# Substitutions in a minibinder against a Chryseobacterium peroxiredoxin

The target was a thioredoxin-dependent peroxiredoxin from the Chryseobacterium group.

Target sequence: MIDQVKGKMIGDKIDNFNAKDHLGNTFSLSKENKKLVIVFIRGQWCPYCNKYIETLQNLSPELKSKNAKLVIISPEKPEFIEKTISKTKTDYTVLYDEGYKIAEAFDVLYTPDSETLNFYNSKLKEDFSNSRSDNSGRLPVSATFILNENKEITWRHFDTDYKKRASIEDIVKNLN

Starting binder: QQADFDGLGLTPREQRLLEQWDRLMQRLLHRYENGNGNDDDAVEELFAEVEEVYEEFLEALRR

Co-folded model of the target and the binder:
Amino acid sequence: MIDQVKGKMIGDKIDNFNAKDHLGNTFSLSKENKKLVIVFIRGQWCPYCNKYIETLQNLSPELKSKNAKLVIISPEKPEFIEKTISKTKTDYTVLYDEGYKIAEAFDVLYTPDSETLNFYNSKLKEDFSNSRSDNSGRLPVSATFILNENKEITWRHFDTDYKKRASIEDIVKNLN
Amino acid sequence: QQADFDGLGLTPREQRLLEQWDRLMQRLLHRYENGNGNDDDAVEELFAEVEEVYEEFLEALRR
């Protein structure tokens, strides 16, 4: 299942999407004129995601100097995104991927196997079963993409192991 | 079997806590894979330990 997800490739163009952050502000991909760093997270319950978001704060000077913006994509509803923000103190935009449309557009959406779903539902309960658009149990691969101003992928880090992430050094090198 | 946390930027304390959290989570997942996940006082103790380690990790993150 997760092994069938490959992610969009360098050179692919991402179709427009619109999504809201936890405050109801609308993000529109087609209206962004900057380079973008797109970061997928699993949810507020995931400590690997929480640490990575905190580490991403180290990118702030390079994002500014290279005229780039970082956007975090969460599958969780606004009230759960508020928990991500509280745990990490991030200033980055965190979007609610309502209907998983952004994860589908980047080809990072998968369904965990039945044993893993049973475990997540038992451990996290309503924090898993009531936190996203539906009860399908679908999650994004914890991937990172860089888009140019034309919304084409110029770089990516794609690993189905959610404990592994793009290093800050590699992101900086590939922001040009 | 040690977890590989490439790219996260962990401090030594954060890494010890995440390794502990990961080991506890793997023990829980293993019980669910073997059909022992829902009916055991030991599973409840493991959930409590996971929550304690997670909260300690969040305290380390906020420092």
């Amino acid at each position: 299942m997760i092994d069938q997800v490959k992610g969009k490739m360098i050179g692919d163009k991402i179709d427009n999407f619109n999504a809201k952050d936890h405050l109801g502000n609308t993000f529109s991909l087609s209206k962004e004129n900057k380079k973008l760093v797109i970061v997928f997270i699993r949810g507020q319950w995931c400590p690997y995601c929480n640490k990575y978001i905190e580490t991403l704060q180290n990118l702030s000077p390079e994002l500014k100097s290279k005229n780039a913006k970082l956007v975090i994509i969460s599958p969780e509803k606004p009230e759960f995104i508020e928990k991500t923000i509280s745990k990490t103190k991030t200033d980055y935009t965190v979007l609610y991927d309502e209907g998983y449309k952004i994860a589908e557009a980047f080809d990072v959406l998968y369904t965990p196997d039945s044993e893993t779903l049973n475990f997540y539902n038992s451990k996290l309960k309503e924090d898993f079963s009531n936190s996203r658009s539906d009860n399908s149990g679908r999650l994004p691969v914890s991937a990172t993409f860089i888009l140019n101003e034309n919304k084409e992928i110029t770089w990516r880090h794609f690993d189905t192991d959610y404990k592994k992430r793009a290093s800050i050094e590699d992101i900086v090198k590939n922001l040009n | 079997q040690q977890a590989d946390f490439d790219g996260l930027g962990l401090t030594p304390r954060e890494q010890r806590l995440l390794e502990q959290w990961d080991r506890l989570m793997q023990r829980l997942l293993h019980r669910y894979e073997n059909g022992n996940g829902n009916d055991d006082d030991a599973v409840e103790e493991l959930f409590a330990e996971v929550e304690e380690v997670y909260e300690e990790f969040l305290e380390a993150l906020r420092r």

All structures and binding effects described here were predicted by computation, and none was measured.

## 1. E14Y and L28F

The first mutant combined E14Y and L28F in the binder's first helix and gave a large predicted loss against the starting design, which remained the reference. Glu14 had formed a salt bridge with target Lys51, and Leu28 had rested against target Phe119. Tyrosine removed the charge and phenylalanine added bulk, but the mutant could not be placed reliably, and either substitution could have been responsible.

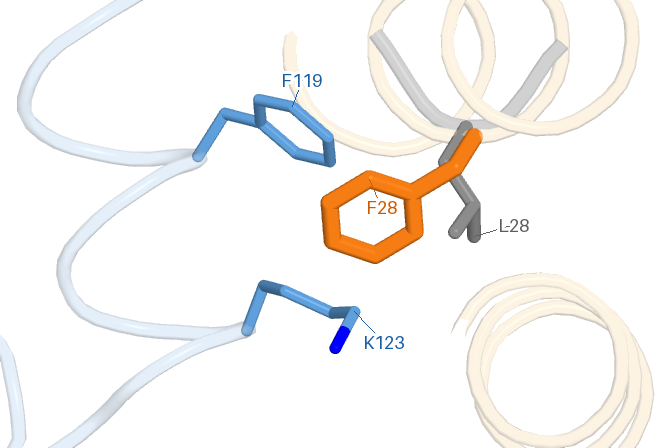
L28F overlaid on the earlier pose near target Phe119 and Lys123, with the old side chain gray, the new one orange and target residues blue. The close-ups each come from a single predicted structure, whose polar contacts are dashed; the text goes by what most predictions agree on, which may be fewer bonds.

## 2. L61M

L61M, near the end of the second helix, was predicted to boost binding. Like the leucine, Met61 lay against target Asn50, Lys51 and Glu54, while binder Val50 lost touch with target Lys123. The contacts did not explain the gain, though flexible methionine may have fitted better among these polar side chains. This mutant became the reference.

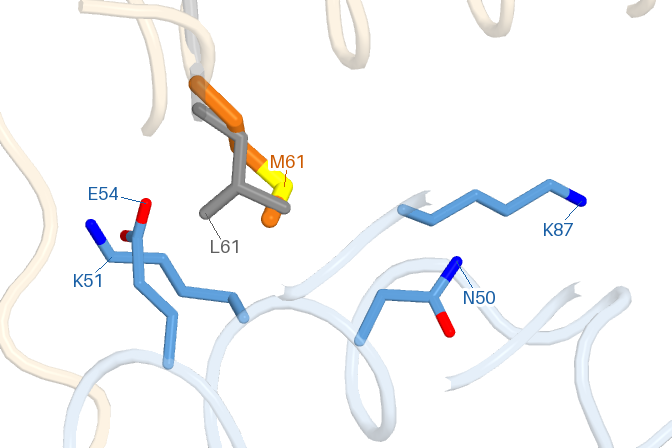
L61M with target Asn50, Lys51, Glu54 and Lys87.

## 3. D6R and L29F

With D6R in the N-terminal loop and L29F in the first helix, predicted binding was stronger. Asp6 had made no consistent contact in the reference, whereas Arg6 formed backbone hydrogen bonds with target Lys163 and Arg165 and leaned on Lys164 despite their like charges. Phe29 kept the leucine's contact with target Phe119 and exchanged Thr116 for Glu115. Better loop pairing or a broader aromatic surface could have helped, and both substitutions were carried forward.

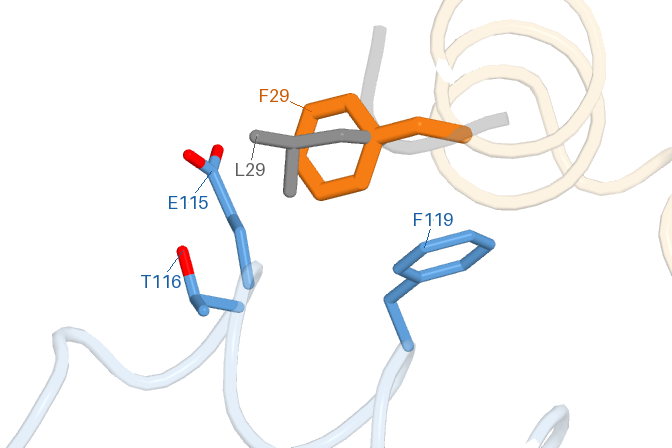
L29F with target Glu115, Thr116 and Phe119.

## 4. F5I, Q26W and Y54V

Together, F5I, Q26W and Y54V had a strongly negative predicted effect and were discarded. No dependable complex emerged. In the loop, Phe5 had touched target Tyr48 and Lys163, while Gln26 in the first helix had only grazed Lys163. Tyr54, in the second helix, had lain against target Trp45 and Pro47 and hydrogen-bonded to Asn50, Lys87 and the Gln44 backbone. Valine offers neither its reach nor its hydroxyl, making Y54V a plausible but unproven cause.

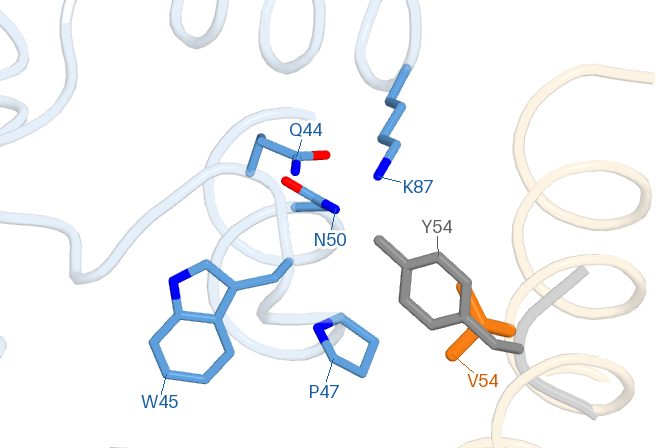
Y54V with target Gln44, Trp45, Pro47, Asn50 and Lys87.

## 5. G7V and L28I

Pairing G7V with L28I was predicted to diminish binding greatly, so neither was kept. Val7 met target Arg165 and Ser167, which the glycine had only brushed, but binder Phe5 and Arg6 lost contacts with target Lys163 and Lys164. Ile28 retained target Phe119 and gave up Lys123. The branched valine may have distorted the loop, although the two effects could not be separated.

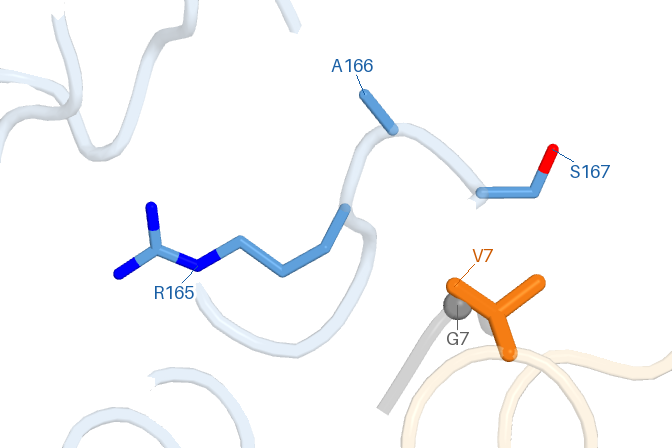
G7V with target Arg165, Ala166 and Ser167.

## 6. L58D

L58D, in the second helix, brought a large predicted loss and was rejected. Leu58 had rested against target Lys87, which Asp58 scarcely reached, and no salt bridge formed. Binder Met25 and Val50 also lost contact with target Lys123. A lysine has a hydrocarbon stem as well as a charged tip, and leucine probably suited that stem better than a short acid did.

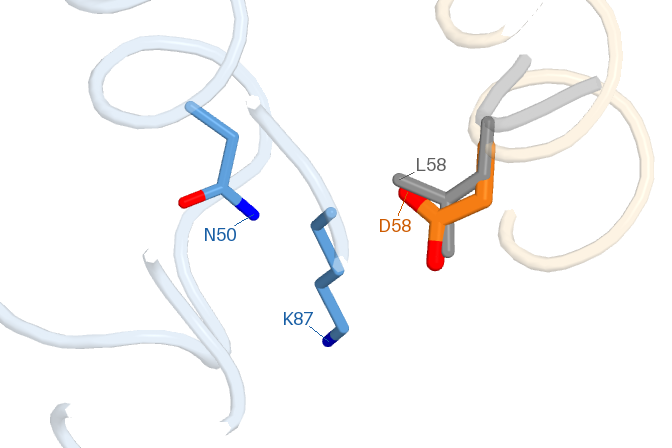
L58D with target Asn50 and Lys87.

## 7. Y32F, V43Q and E44K

The predicted effect of Y32F, V43Q and E44K was positive, and this mutant became the reference. At the end of the first helix, Phe32 kept target Phe119 and Ser122 and added Asn118. In the second helix, Gln43 hydrogen-bonded to target Lys123, where valine had made no lasting contact, while position 44 stayed off the interface. Lys123 also acquired a salt bridge with binder Asp39 and lost one with binder Glu51. Its new polar partners may have helped, but no single substitution could be credited.

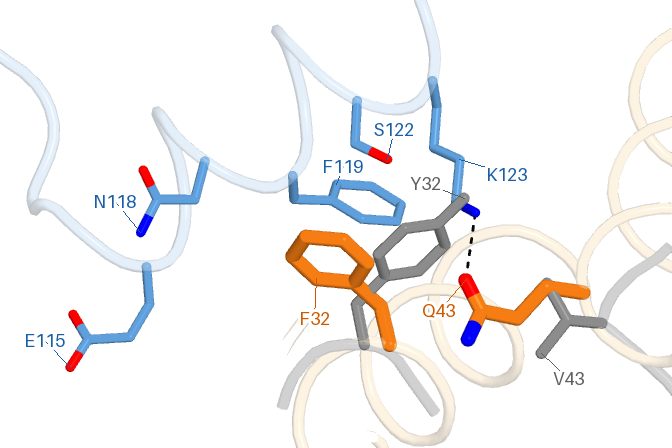
Y32F and V43Q with target Asn118, Phe119, Ser122 and Lys123.

## 8. D39N

D39N, in the loop between the helices, left predicted binding essentially unchanged. The salt bridge from Asp39 to target Lys123 became a hydrogen bond from Asn39, suggesting that a neutral polar partner was sufficient. The reference kept Asp39.

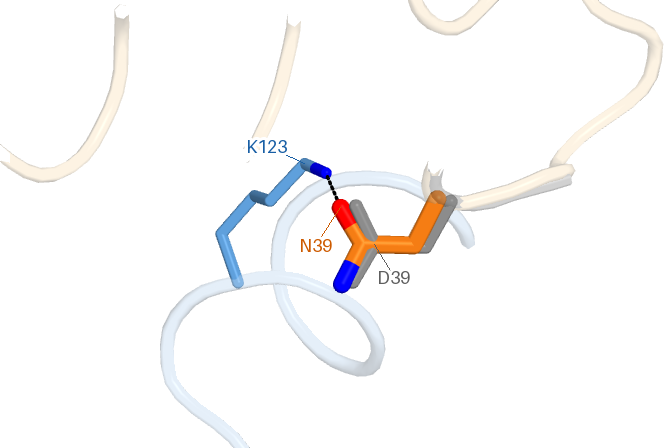
D39N with target Lys123.

## 9. L18R

Predicted binding was far weaker with L18R, which was set aside. From the first helix, Leu18 had covered target Pro47 and Tyr48, and the mutant had no trustworthy bound arrangement. A long, charged side chain was probably a poor match for those two rings.

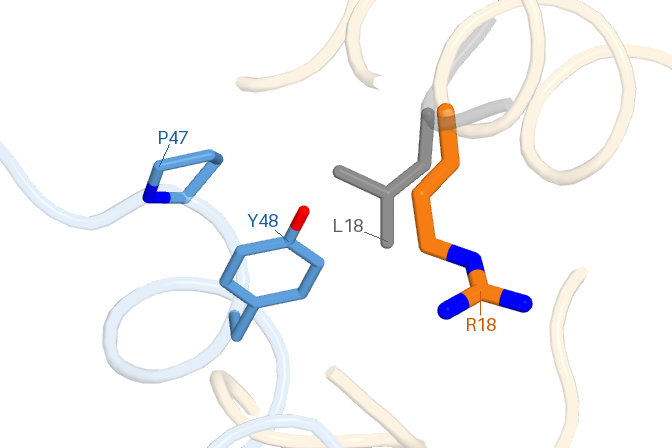
L18R overlaid on the earlier pose beside target Pro47 and Tyr48.

## 10. M61S

M61S caused a large predicted loss, so methionine stayed. Met61 had spanned target Asn50, Lys51 and Glu54, but Ser61 only skimmed the last two, and binder Glu14 no longer lay against Lys51. Since leucine had also reached all three, the site appeared to need a sizable nonpolar side chain.

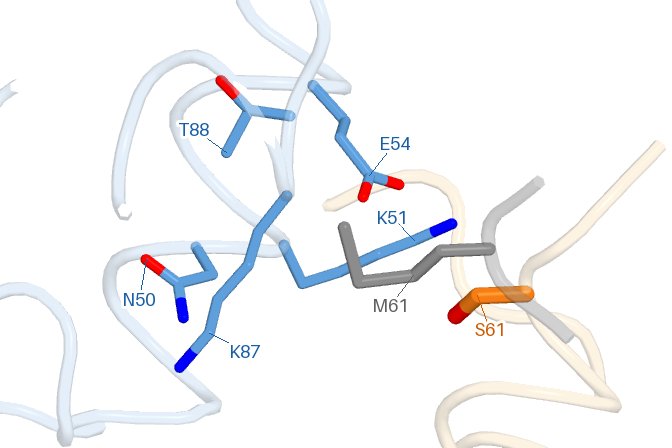
M61S with target Asn50, Lys51, Glu54 and Lys87.

## 11. F32V

The predicted effect of F32V was neutral, and the reference kept Phe32. Valine still touched target Phe119 but gave up Asn118 and Ser122. Those two contacts apparently added little, and an aromatic ring seemed optional here.

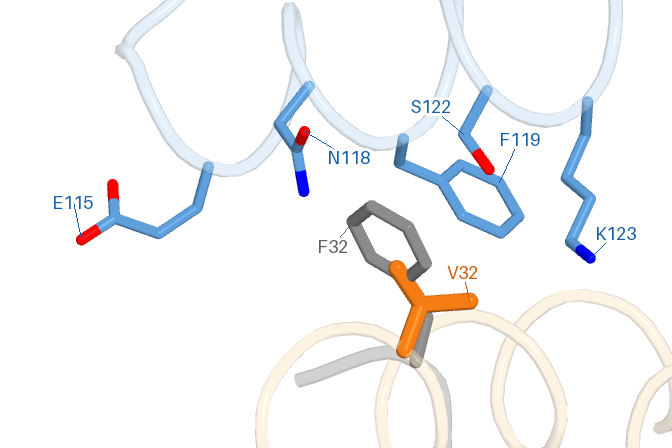
F32V with target Asn118, Phe119 and Ser122.

## 12. G7Y

G7Y was predicted to diminish binding and was not retained. Tyr7 settled against target Ser167, but neighboring binder Arg6 lost its contact with target Lys164 and its backbone hydrogen bond with Arg165. Glycine permits backbone angles that other residues resist, and the loop may have needed them to pair with the target.

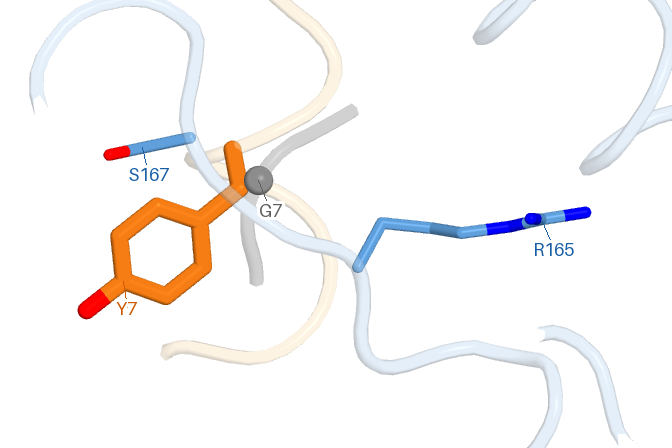
G7Y with target Arg165 and Ser167.

## 13. D4W, L8D and L18F

A large predicted loss followed D4W, L8D and L18F, leaving the reference in place. The binding mode became uncertain. In the loop, Asp4 had formed a salt bridge with target Lys164, and Leu8 had nestled against target Tyr48, Tyr52 and Arg165. The mutant removed that bridge, put a charge where leucine had met two aromatic rings, and enlarged residue 18 beside target Pro47 and Tyr48. Any of these could have contributed.

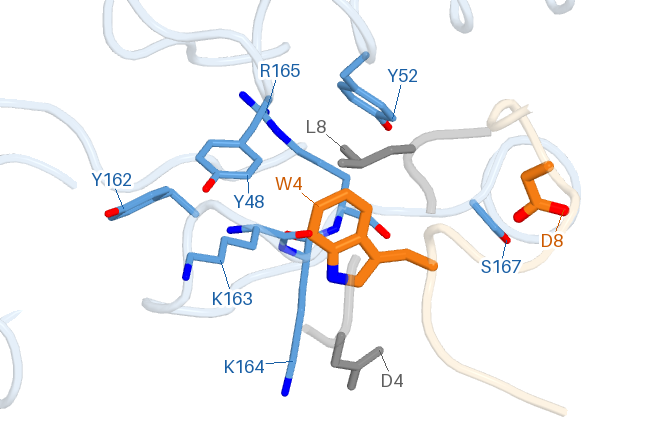
L8D and D4W overlaid on the earlier pose near target Tyr48, Tyr52, Lys164 and Arg165.

## 14. G9I

G9I made no appreciable difference to predicted binding and was not adopted. Gly9 had hardly engaged target Lys51 and Thr55, whereas Ile9 hydrogen-bonded to both through its backbone and rested on Thr55. However, binder Leu8 lost its own bond to Thr55, and binder Phe5 left target Tyr48 and Lys163. The loop seemed to trade one set of contacts for another.

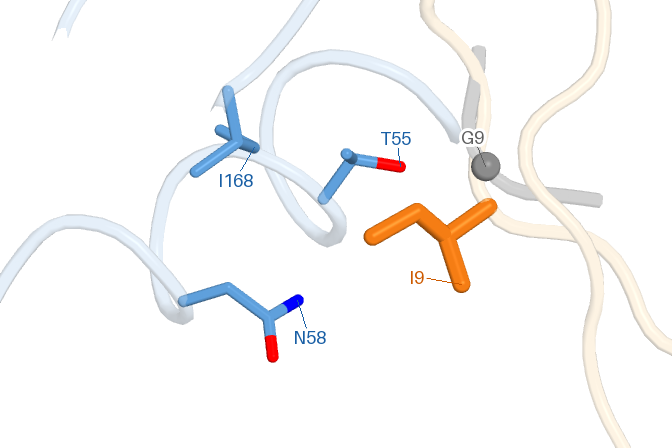
G9I with target Thr55, Asn58 and Ile168.

## 15. W21Y and V50A

With W21Y and V50A, predicted binding held steady, and the reference stood. In the first helix, Tyr21 met target Pro47 and Tyr48 as tryptophan had, so a smaller aromatic ring appeared adequate. Position 50, in the second helix, had no regular target partner before or after. Binder Tyr54 exchanged its hydrogen bond to target Lys87 for one to the Trp45 backbone.

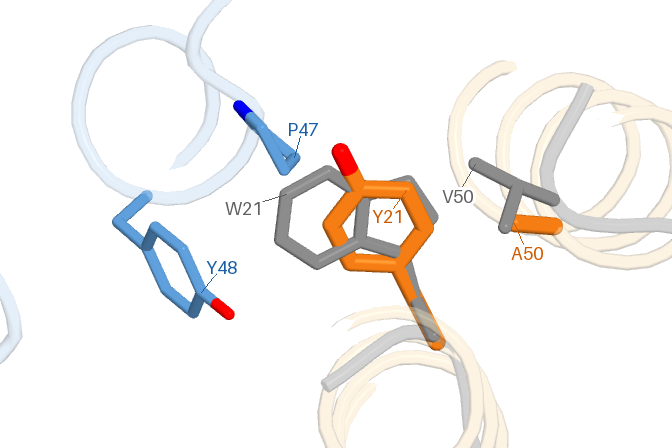
W21Y and V50A with target Pro47 and Tyr48.

## 16. F32M

F32M produced neither a predicted gain nor a loss, and Phe32 stayed. Methionine preserved the contacts with target Asn118, Phe119 and Ser122. Together with the valine result, this suggested that the position accepted nonpolar side chains of quite different shapes.

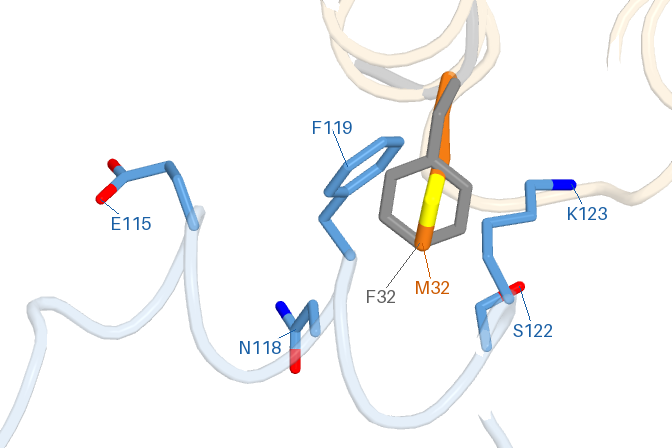
F32M with target Asn118, Phe119 and Ser122.

## 17. G7D

For G7D the predicted effect was negative, and glycine was retained. Like the tyrosine before it, Asp7 touched target Ser167 while binder Arg6 lost its hold on target Lys164 and Arg165. The same disruption from such different side chains pointed to loop geometry as the likely cause.

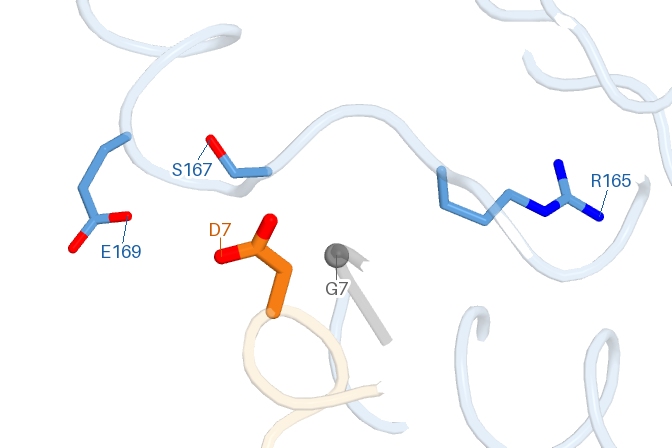
G7D with target Arg165, Ser167 and Glu169.

## 18. L10F, D22F and F57L

Combining L10F, D22F and F57L made predicted binding much weaker, and all three were dropped. The mutant could not be positioned with confidence. Leu10 in the loop had touched target Lys51, and Phe57 in the second helix had covered target Pro47 and Lys51. Asp22, in the first helix, had made a hydrogen bond to target Tyr48 and a salt bridge to Lys163, neither of which phenylalanine can supply. Altered side-chain sizes around Lys51 may also have mattered.

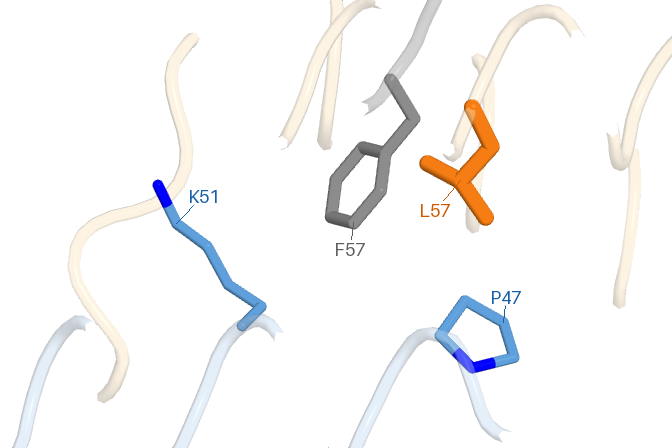
F57L with target Pro47 and Lys51.

## 19. L18Y and Y54G

L18Y with Y54G was predicted to diminish binding sharply, and the reference was unchanged. No credible complex was obtained. Tyrosine put a bulkier, more polar group where Leu18 had met target Pro47 and Tyr48. Glycine removed the Tyr54 side chain, with its reach to target Gln44, Trp45, Pro47, Asn50 and Lys87, and may have loosened the helix. The share of each substitution remained unknown.

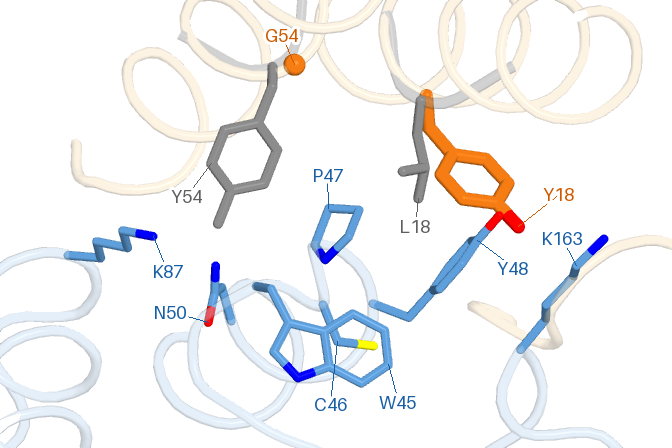
Y54G and L18Y overlaid on the earlier pose near target Trp45, Pro47, Tyr48, Asn50 and Lys87.

## The final design

The best design was mutant 7, carrying D6R, L29F, Y32F, V43Q, E44K and L61M. Its interface was modelled with confidence, and its predicted binding was far stronger than that of the starting design.

Final binder: QQADFRGLGLTPREQRLLEQWDRLMQRLFHRFENGNGNDDDAQKELFAEVEEVYEEFLEAMRR

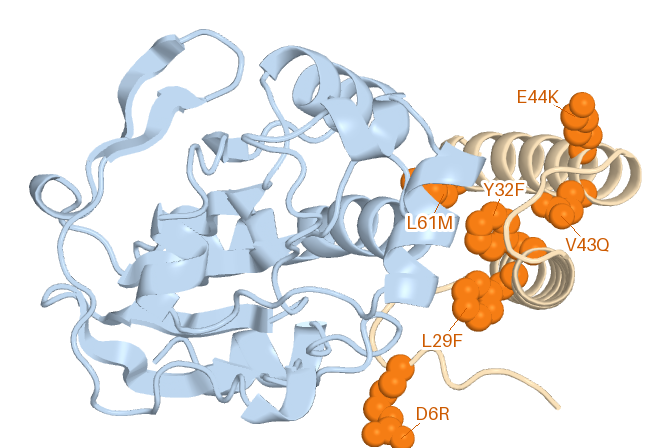
The final complex, with the target pale blue, the binder pale orange and side chains that differ from the start as orange spheres.

## What the predictions favored

The predictions favored nonpolar cover for target Pro47 and Tyr48, with leucine at binder position 18 and tryptophan or tyrosine at 21. They also favored Leu58 against target Lys87, and methionine over leucine at 61 against target Asn50, Lys51 and Glu54. Binder Phe5, Leu8, Leu10 and Tyr54, along with Phe57 and the salt-bridging Asp4, Glu14 and Asp22, appeared worth preserving, though they were changed only in combinations.

In the binder's loop, the preferred arrangement was Gly7 beside an Arg6 whose backbone paired with target Arg165. Target Phe119 was met by nonpolar binder residues at 25, 28, 29 and 32, with phenylalanine, valine and methionine about equal at 32. Target Lys123 took polar partners in binder Gln43 and either aspartate or asparagine at 39.

The predictions argued against replacing binder Gly7, introducing arginine at 18 or aspartate at 58, and shrinking 61 to serine. Less directly, they discouraged aromatic residues at 18 and the loss of the ring and hydroxyl of Tyr54.